Client: The target is a bacterial type IV restriction endonuclease Mrr domain-containing protein, possibly just one domain of it: MPELNDWDVPYSVIQFFCRALGGHDKVDSYNRIKDILFIITLKNGKVIKVLLVNEYALGLAAVLRARKEFHEAEYIVTGGNWNGYTPEAKDYGTKNSIGIFNVGEFFGALNWTDPKKYYKKNKHGDPVYSYKSA

The starting design is a 73-residue minibinder: QTLTEISQGMTSDEQFEFVVDMMSYLMMFYMEVMGDEDDDSGYTEEEKASAMKIVMAVYRAIMEAERYVMRNQ

Structure prediction before any mutation:
């Protein structure tokens, strides 16, 4: 039986994230607790704590709620590759050392020494962010 | 045939796996059409907008199928 969460994160979104973790060459193992909080052990020995949400446009209010309910989360990752976040939420995360990403960005970030500093680049080298308006 | 109707002929585990597979395929479809920001996909902005409508419609159908499978536990 699938577990339930108070964030309405669908089972299929959770399972996609699990599949992606299991297939990522930088991931050694993970434990999923409280349905949507992931304790990920990387192959370099680092352990990171990631909250999975499913907001089309992850906003500041949702980030603040996530911090209140999951204070240990170092990353807040929103659902599928079509989701994103507001500039305000991203800026808040940067200022508070919380990685704010969609799923595709997060798995790209794991290839960096400090994933919280990750950003996508276009072919010209410019940063690209998954900004959505709320 | 809807995603809900297709899933009804399956065991519970098969129903969940089907829904998860459909979500994974939708993720791959999105990546093929939308590409990176440098737009190496070769699609126009109009084609991308139409594809995004399809993505969201399929996503909603997958979510309805998931809710149906969850109710029938």
């Amino acid at each position: 039986m699938p577990e339930l969460n108070d964030w309405d994160v669908p089972y299929s979104v959770i399972q996609f994230f699990c599949r992606a973790l299991g297939g990522h060459d930088k991931v050694d193992s993970y434990n999923r607790i409280k349905d949507i909080l992931f304790i990920i052990t990387l192959k370099n020995g680092k352990v990171i704590k990631v909250l999975l949400v499913n907001e089309y446009a992850l906003g500041l209010a949702a980030v603040l709620r996530a911090r209140k309910e999951f204070h240990e989360a170092e990353y807040i990752v929103t659902g599928g590759n079509w989701n994103g976040y507001t500039p305000e939420a991203k800026d808040y995360g940067t200022k508070n050392s919380i990685g704010i990403f969609n799923v595709g960005e997060f798995f790209g970030a794991l290839n960096w020494t400090d994933p919280k500093k990750y950003y996508k680049k276009n072919k010209h080298g410019d940063p690209v962010y998954s900004y959505k308006s709320a | 045939q809807t995603l809900t109707e297709i899933s009804q002929g399956m065991t519970s585990d098969e129903q969940f796996e089907f829904v998860v597979d459909m979500m994974s395929y939708l993720m791959m479809f999105y990546m093929e059409v939308m590409g990176d920001e440098d737009d190496d996909s070769g699609y126009t902005e109009e084609e991308k907008a139409s594809a995004m409508k399809i993505v969201m419609a399929v996503y909603r159908a997958i979510m309805e199928a998931e809710r149906y499978v969850m109710r029938n536990q």

How does it sit?

Consultant: Every structure and binding effect here comes from computation, with nothing measured at the bench. The binder's helices 2 and 3 cover the target's Pro10-to-Arg19 stretch and its Gly79-to-Trp82 loop. Several hydrophobic binder side chains gather around target Trp82, while binder Glu17 and Asp21 form salt bridges with target Arg19.

Client: What does E17H, in helix 2, do?

Consultant: The modelled interaction gets much weaker. Histidine cannot reproduce Glu17's salt bridge to target Arg19, but this candidate has no reliable pose, so whether the lost charge or the new ring is responsible is unclear.

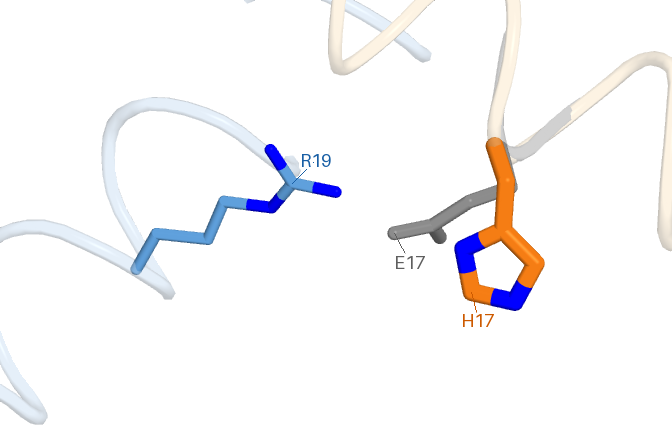
E17H laid onto the earlier pose near target Arg19, with the old side chain gray, the new one orange and target residues blue. Throughout, dashed lines are the polar contacts of just the one model drawn; the discussion ignores those that don't recur across predictions.

Client: What about S24Y in helix 2, with E37Y in the loop after it?

Consultant: The pair is predicted to be beneficial and becomes the running best. Binder position 24 trades a hydrogen bond to target Arg19 for contact with target Phe16. Binder position 37, previously just grazing the target, now rests against its Gly104 and Lys120. Either ring may help by burying more surface.

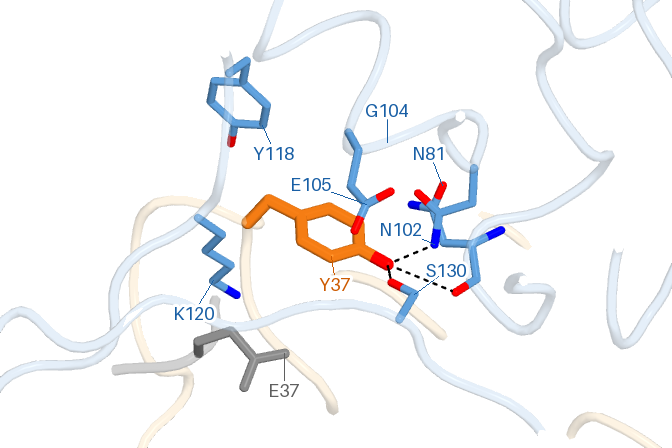
E37Y, with the old binder laid onto the new pose, near target Gly104 and Lys120.

Client: And M27Q, in helix 2?

Consultant: The modelled interaction gets much stronger, making this the running best. Like methionine, binder Gln27 lies against target Phe16 and Trp82, but it adds hydrogen bonds to the target's Gly79 and Asn81 backbone and Asn81 side chain. The amide probably satisfies polar loop groups that methionine cannot.

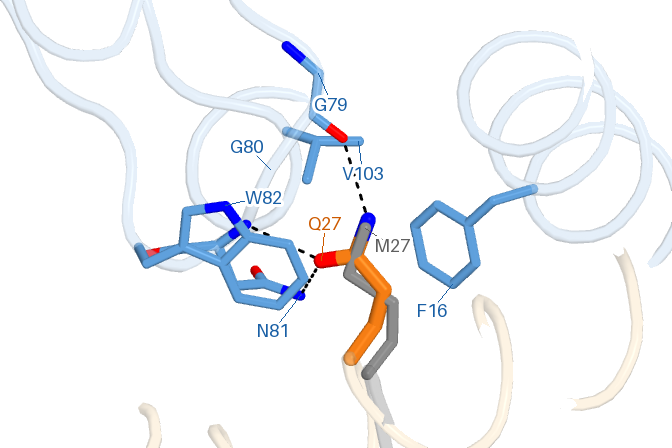
M27Q among target Phe16, Gly79, Asn81 and Trp82.

Client: How do Y24M, the loop swap D40Q and Y59M in helix 3 fare together?

Consultant: They are predicted to be strongly deleterious. Binder Met24 keeps target Phe16 and reaches Arg19, while binder position 40 loses a faint contact with target Lys123. Binder Met59 gives up tyrosine's hydrogen bond to target Asn54 and most of its contact with Trp82. That is a plausible cause, though not isolated.

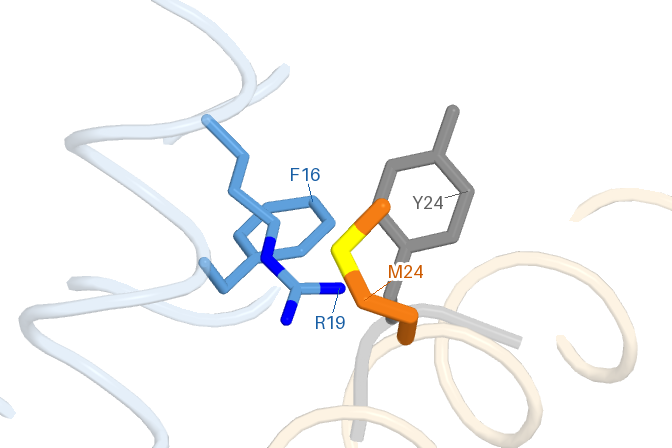
Y24M beside target Phe16 and Arg19.

Client: What happens with D36T, in the loop?

Consultant: It is predicted to be neutral and is not kept. Binder Asp36's backbone hydrogen bond to target Lys120 disappears and threonine finds no lasting partner, suggesting that bond matters little.

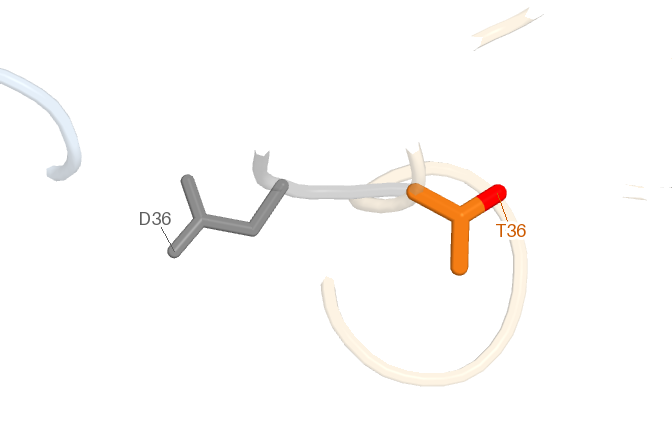
D36T, with the old binder laid onto the new pose and no target residue close enough to draw.

Client: Suppose L26M and Q27R in helix 2 join M52I in helix 3?

Consultant: The modelled interaction weakens sharply, and no dependable pose emerges. All three original binder residues touch target Trp82, Met52 only lightly. Arginine may be too long for Gln27's hydrogen bonds with the target loop, but the swaps cannot be separated.

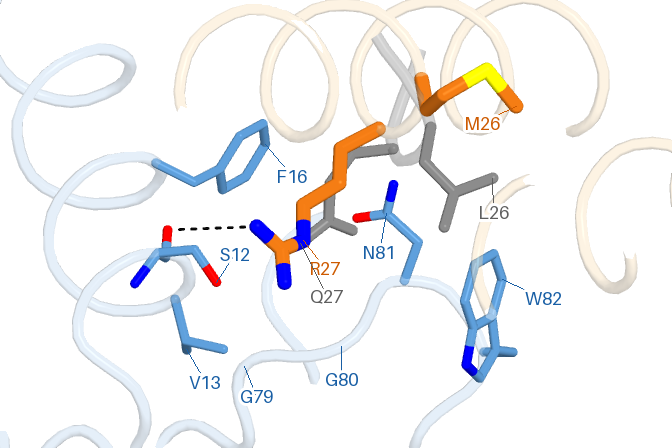
Q27R and L26M near target Phe16, Asn81 and Trp82.

Client: What about Y24D alone?

Consultant: That is predicted to be highly deleterious. The pose shifts: binder position 24 leaves target Phe16 for Asn81 and Trp82, hydrogen bonding to the latter's backbone. A short, charged side chain may be a poor neighbour for Phe16's ring.

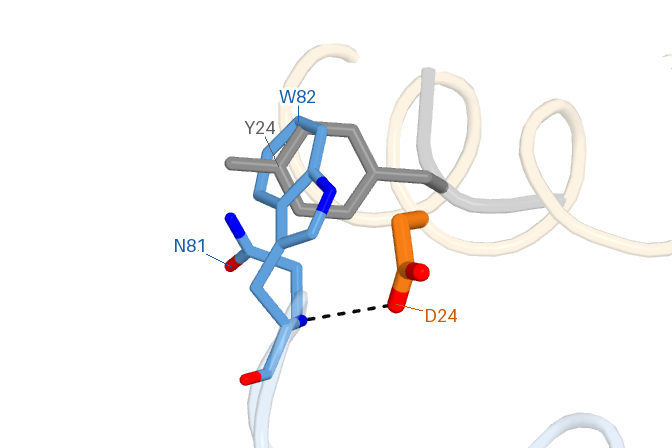
Y24D, with the old binder laid onto the new pose, beside target Asn81 and Trp82.

Client: And F16K in helix 2 with E66D in helix 3?

Consultant: The modelled interaction is essentially unchanged, so neither is kept here. Binder Lys16 retains contact with target Tyr11 but loses Pro2. Binder Asp66 preserves glutamate's hydrogen bonds to the target's Tyr11 and Ser12 backbone and Ser12 side chain.

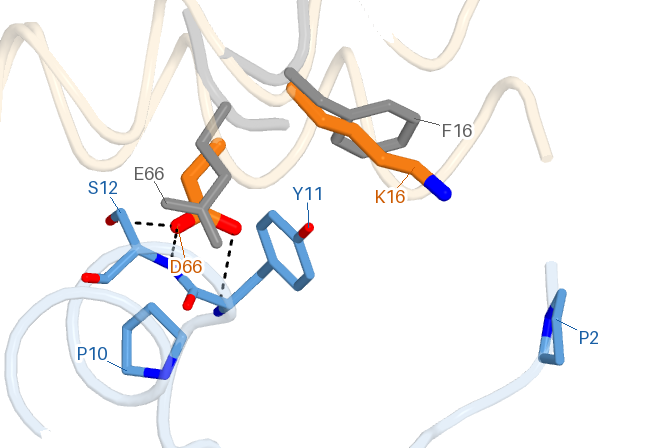
E66D and F16K with target Pro2, Pro10, Tyr11 and Ser12.

Client: How does F16K do with Y24T and Y37S?

Consultant: The modelled interaction gets stronger, and all three enter the running best. Binder Thr24 both touches target Phe16 and hydrogen bonds to Arg19, which tyrosine does not. Binder Lys16 keeps target Tyr11, and Ser37 sheds contacts that are by now marginal. Binder Gln27's backbone also gains a hydrogen bond to target Asn81. Threonine's double role is an appealing explanation, but no swap earns sole credit.

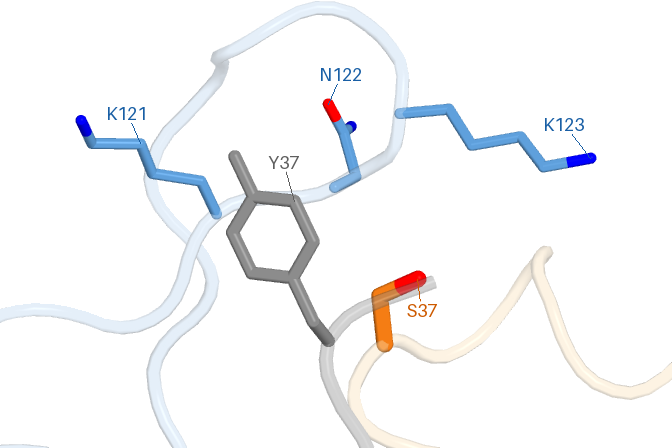
Y37S, with the old binder laid onto the new pose, near target Lys121, Asn122 and Lys123.

Client: What of T11N, in the loop before helix 2, plus T24D?

Consultant: The prediction is strongly deleterious. Binder position 11 has no stable target contact either way. Binder Asp24 again moves to target Asn81 and Trp82 in a shifted pose, abandoning Phe16 and Arg19, which makes it the likelier cause.

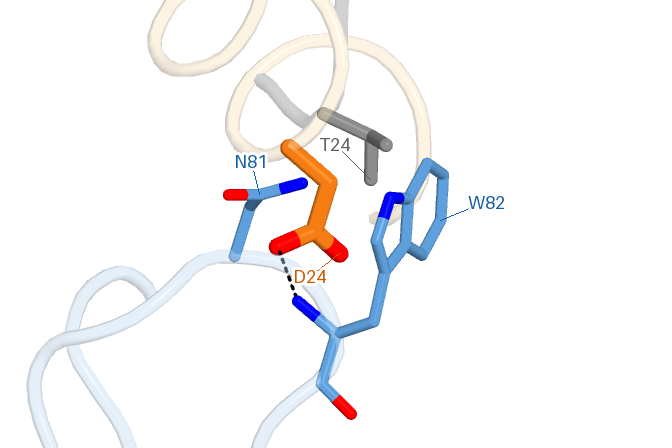
T24D, with the old binder laid onto the new pose, beside target Asn81 and Trp82.

Client: And E66D by itself?

Consultant: It is predicted to be neutral, so Glu66 stays. The shorter acid keeps the contacts with target Pro10 and Tyr11 and all the hydrogen bonds, so either length appears to fit.

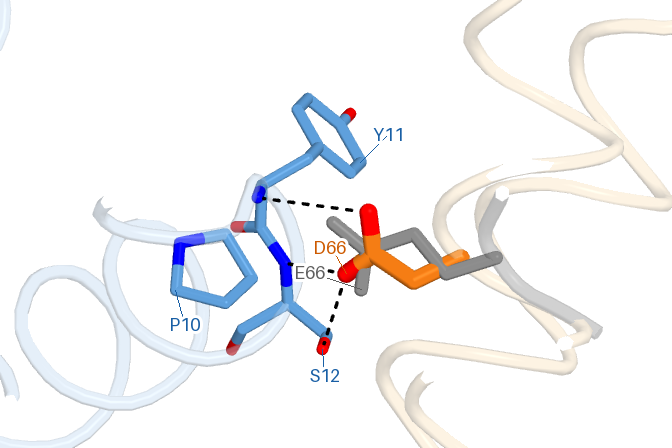
E66D against target Pro10, Tyr11 and Ser12.

Client: What does E17Q do?

Consultant: The modelled interaction holds about level, and the running best stands. Binder Gln17 loses the salt bridge and only brushes target Arg19, while binder Asp39 picks up target Lys123. The bridge looks dispensable here, so lost charge alone may not explain the histidine result.

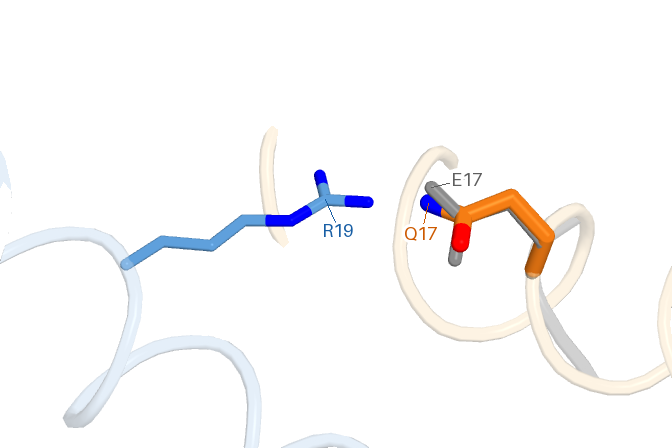
E17Q beside target Arg19.

Client: How about T24D, S37Y and E66D together?

Consultant: The modelled interaction gets weaker. This time binder Asp24 forms a salt bridge with target Arg19, but it loses Phe16, and binder Gln27's backbone bond to target Asn81 goes too. Binder Tyr37 reaches target Lys120, and Asp66 keeps its contacts. The new charge pair seemingly fails to repay the losses, though Asp24 is not isolated.

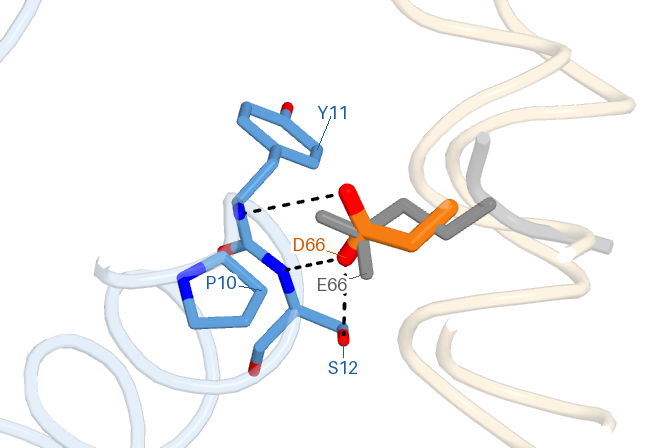
E66D with target Pro10, Tyr11 and Ser12.

Client: And E66K?

Consultant: A strongly deleterious effect is predicted, with no trustworthy pose. Binder Glu66 sits at the start of a target helix, where exposed backbone NH groups typically welcome an acid. Lysine cannot accept their hydrogen bonds, which would explain why it differs from aspartate.

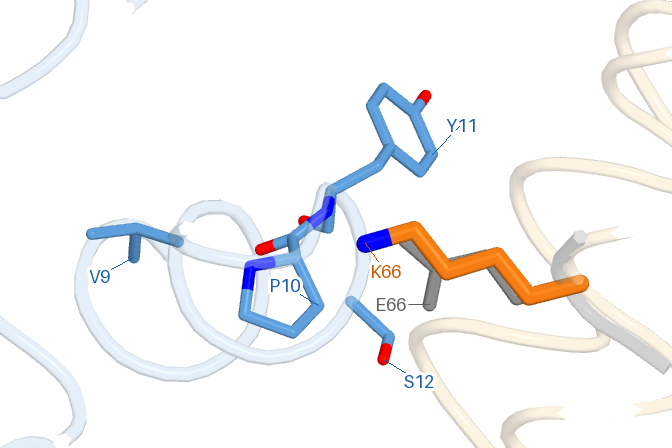
E66K laid onto the earlier pose near target Pro10, Tyr11 and Ser12.

Client: What about Y59D?

Consultant: It is predicted to be deleterious. Binder Asp59 still touches target Trp82 but loses the hydrogen bond to Asn54, and binder Gln27 loses two bonds to the target loop. Tyrosine's reach and ring may help seat this region.

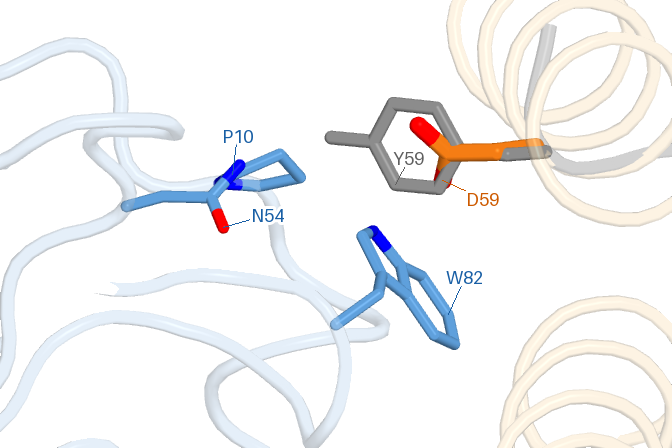
Y59D among target Pro10, Asn54 and Trp82.

Client: How do V20R and Q27M, both in helix 2, fare?

Consultant: The modelled interaction becomes far weaker, with no credible pose. Binder Val20 nestles among target Tyr11, Ser12, Gln15 and Arg19, where arginine could crowd its neighbours and repel Arg19. Methionine also removes binder Gln27's side-chain hydrogen bonds, so both may contribute.

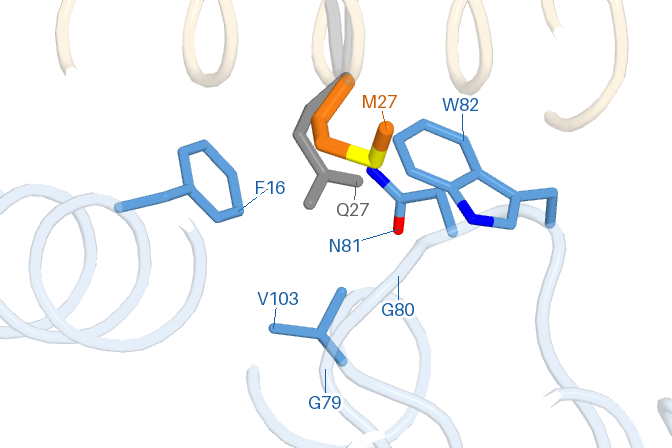
Q27M laid onto the earlier pose near target Phe16, Gly79, Asn81 and Trp82.

Client: And S7A in helix 1, with E66D?

Consultant: The pair is predicted to be neutral and is not adopted. Binder position 7 has no consistent target contact as either residue, and Asp66 again matches glutamate's contacts.

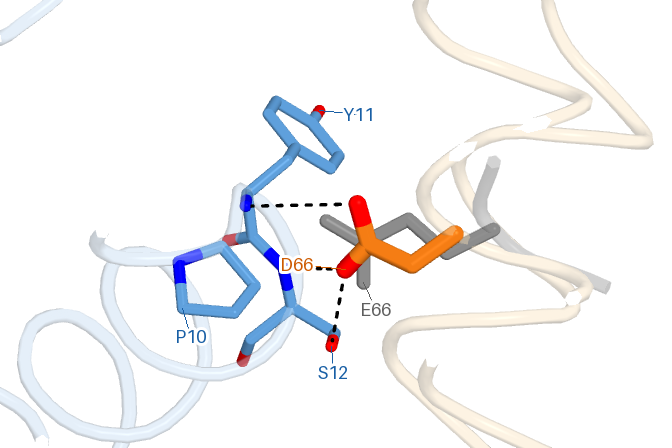
E66D next to target Pro10, Tyr11 and Ser12.

Client: Which design is best overall?

Consultant: The one carrying F16K, S24T, M27Q and E37S relative to the start. It has a confident modelled interface and a much stronger predicted interaction than the starting design: QTLTEISQGMTSDEQKEFVVDMMTYLQMFYMEVMGDSDDDSGYTEEEKASAMKIVMAVYRAIMEAERYVMRNQ

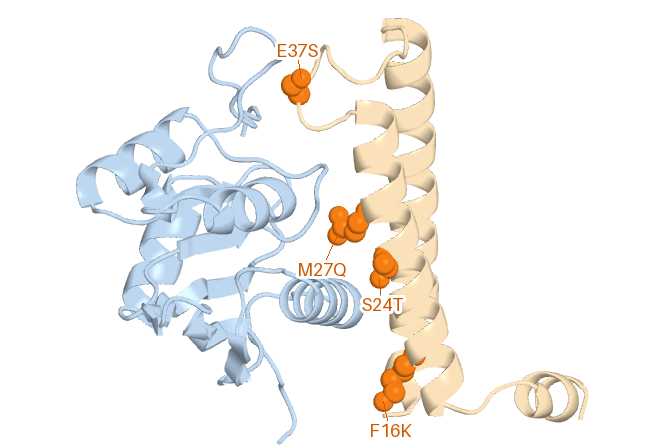
The whole final complex, with the target pale blue, the binder pale orange and side chains differing from the start as orange spheres.

Client: So what does this target want from a binder?

Consultant: The predictions favor glutamine at binder position 27, hydrogen bonding to the target's Gly79 and Asn81, and an acid of either length at 66, capping the target helix at Tyr11 and Ser12. They favor tyrosine at 59, linking target Asn54 and Trp82, and an uncharged residue at 24, such as threonine, that contacts target Phe16.

The best model also keeps compact Val20 against the target helix and surrounds target Trp82 with binder Met23, Leu26, Tyr30, Met52, Val55 and Met56, although none of these is tested singly. Binder position 16 tolerates lysine, 17 tolerates glutamine, and 7 and 36 seem to matter little.

The predictions argue against His17, Asp24, Asp59 and Lys66 in the binder and, less certainly because they appear only in combinations, against Arg20, Arg27 and Met59.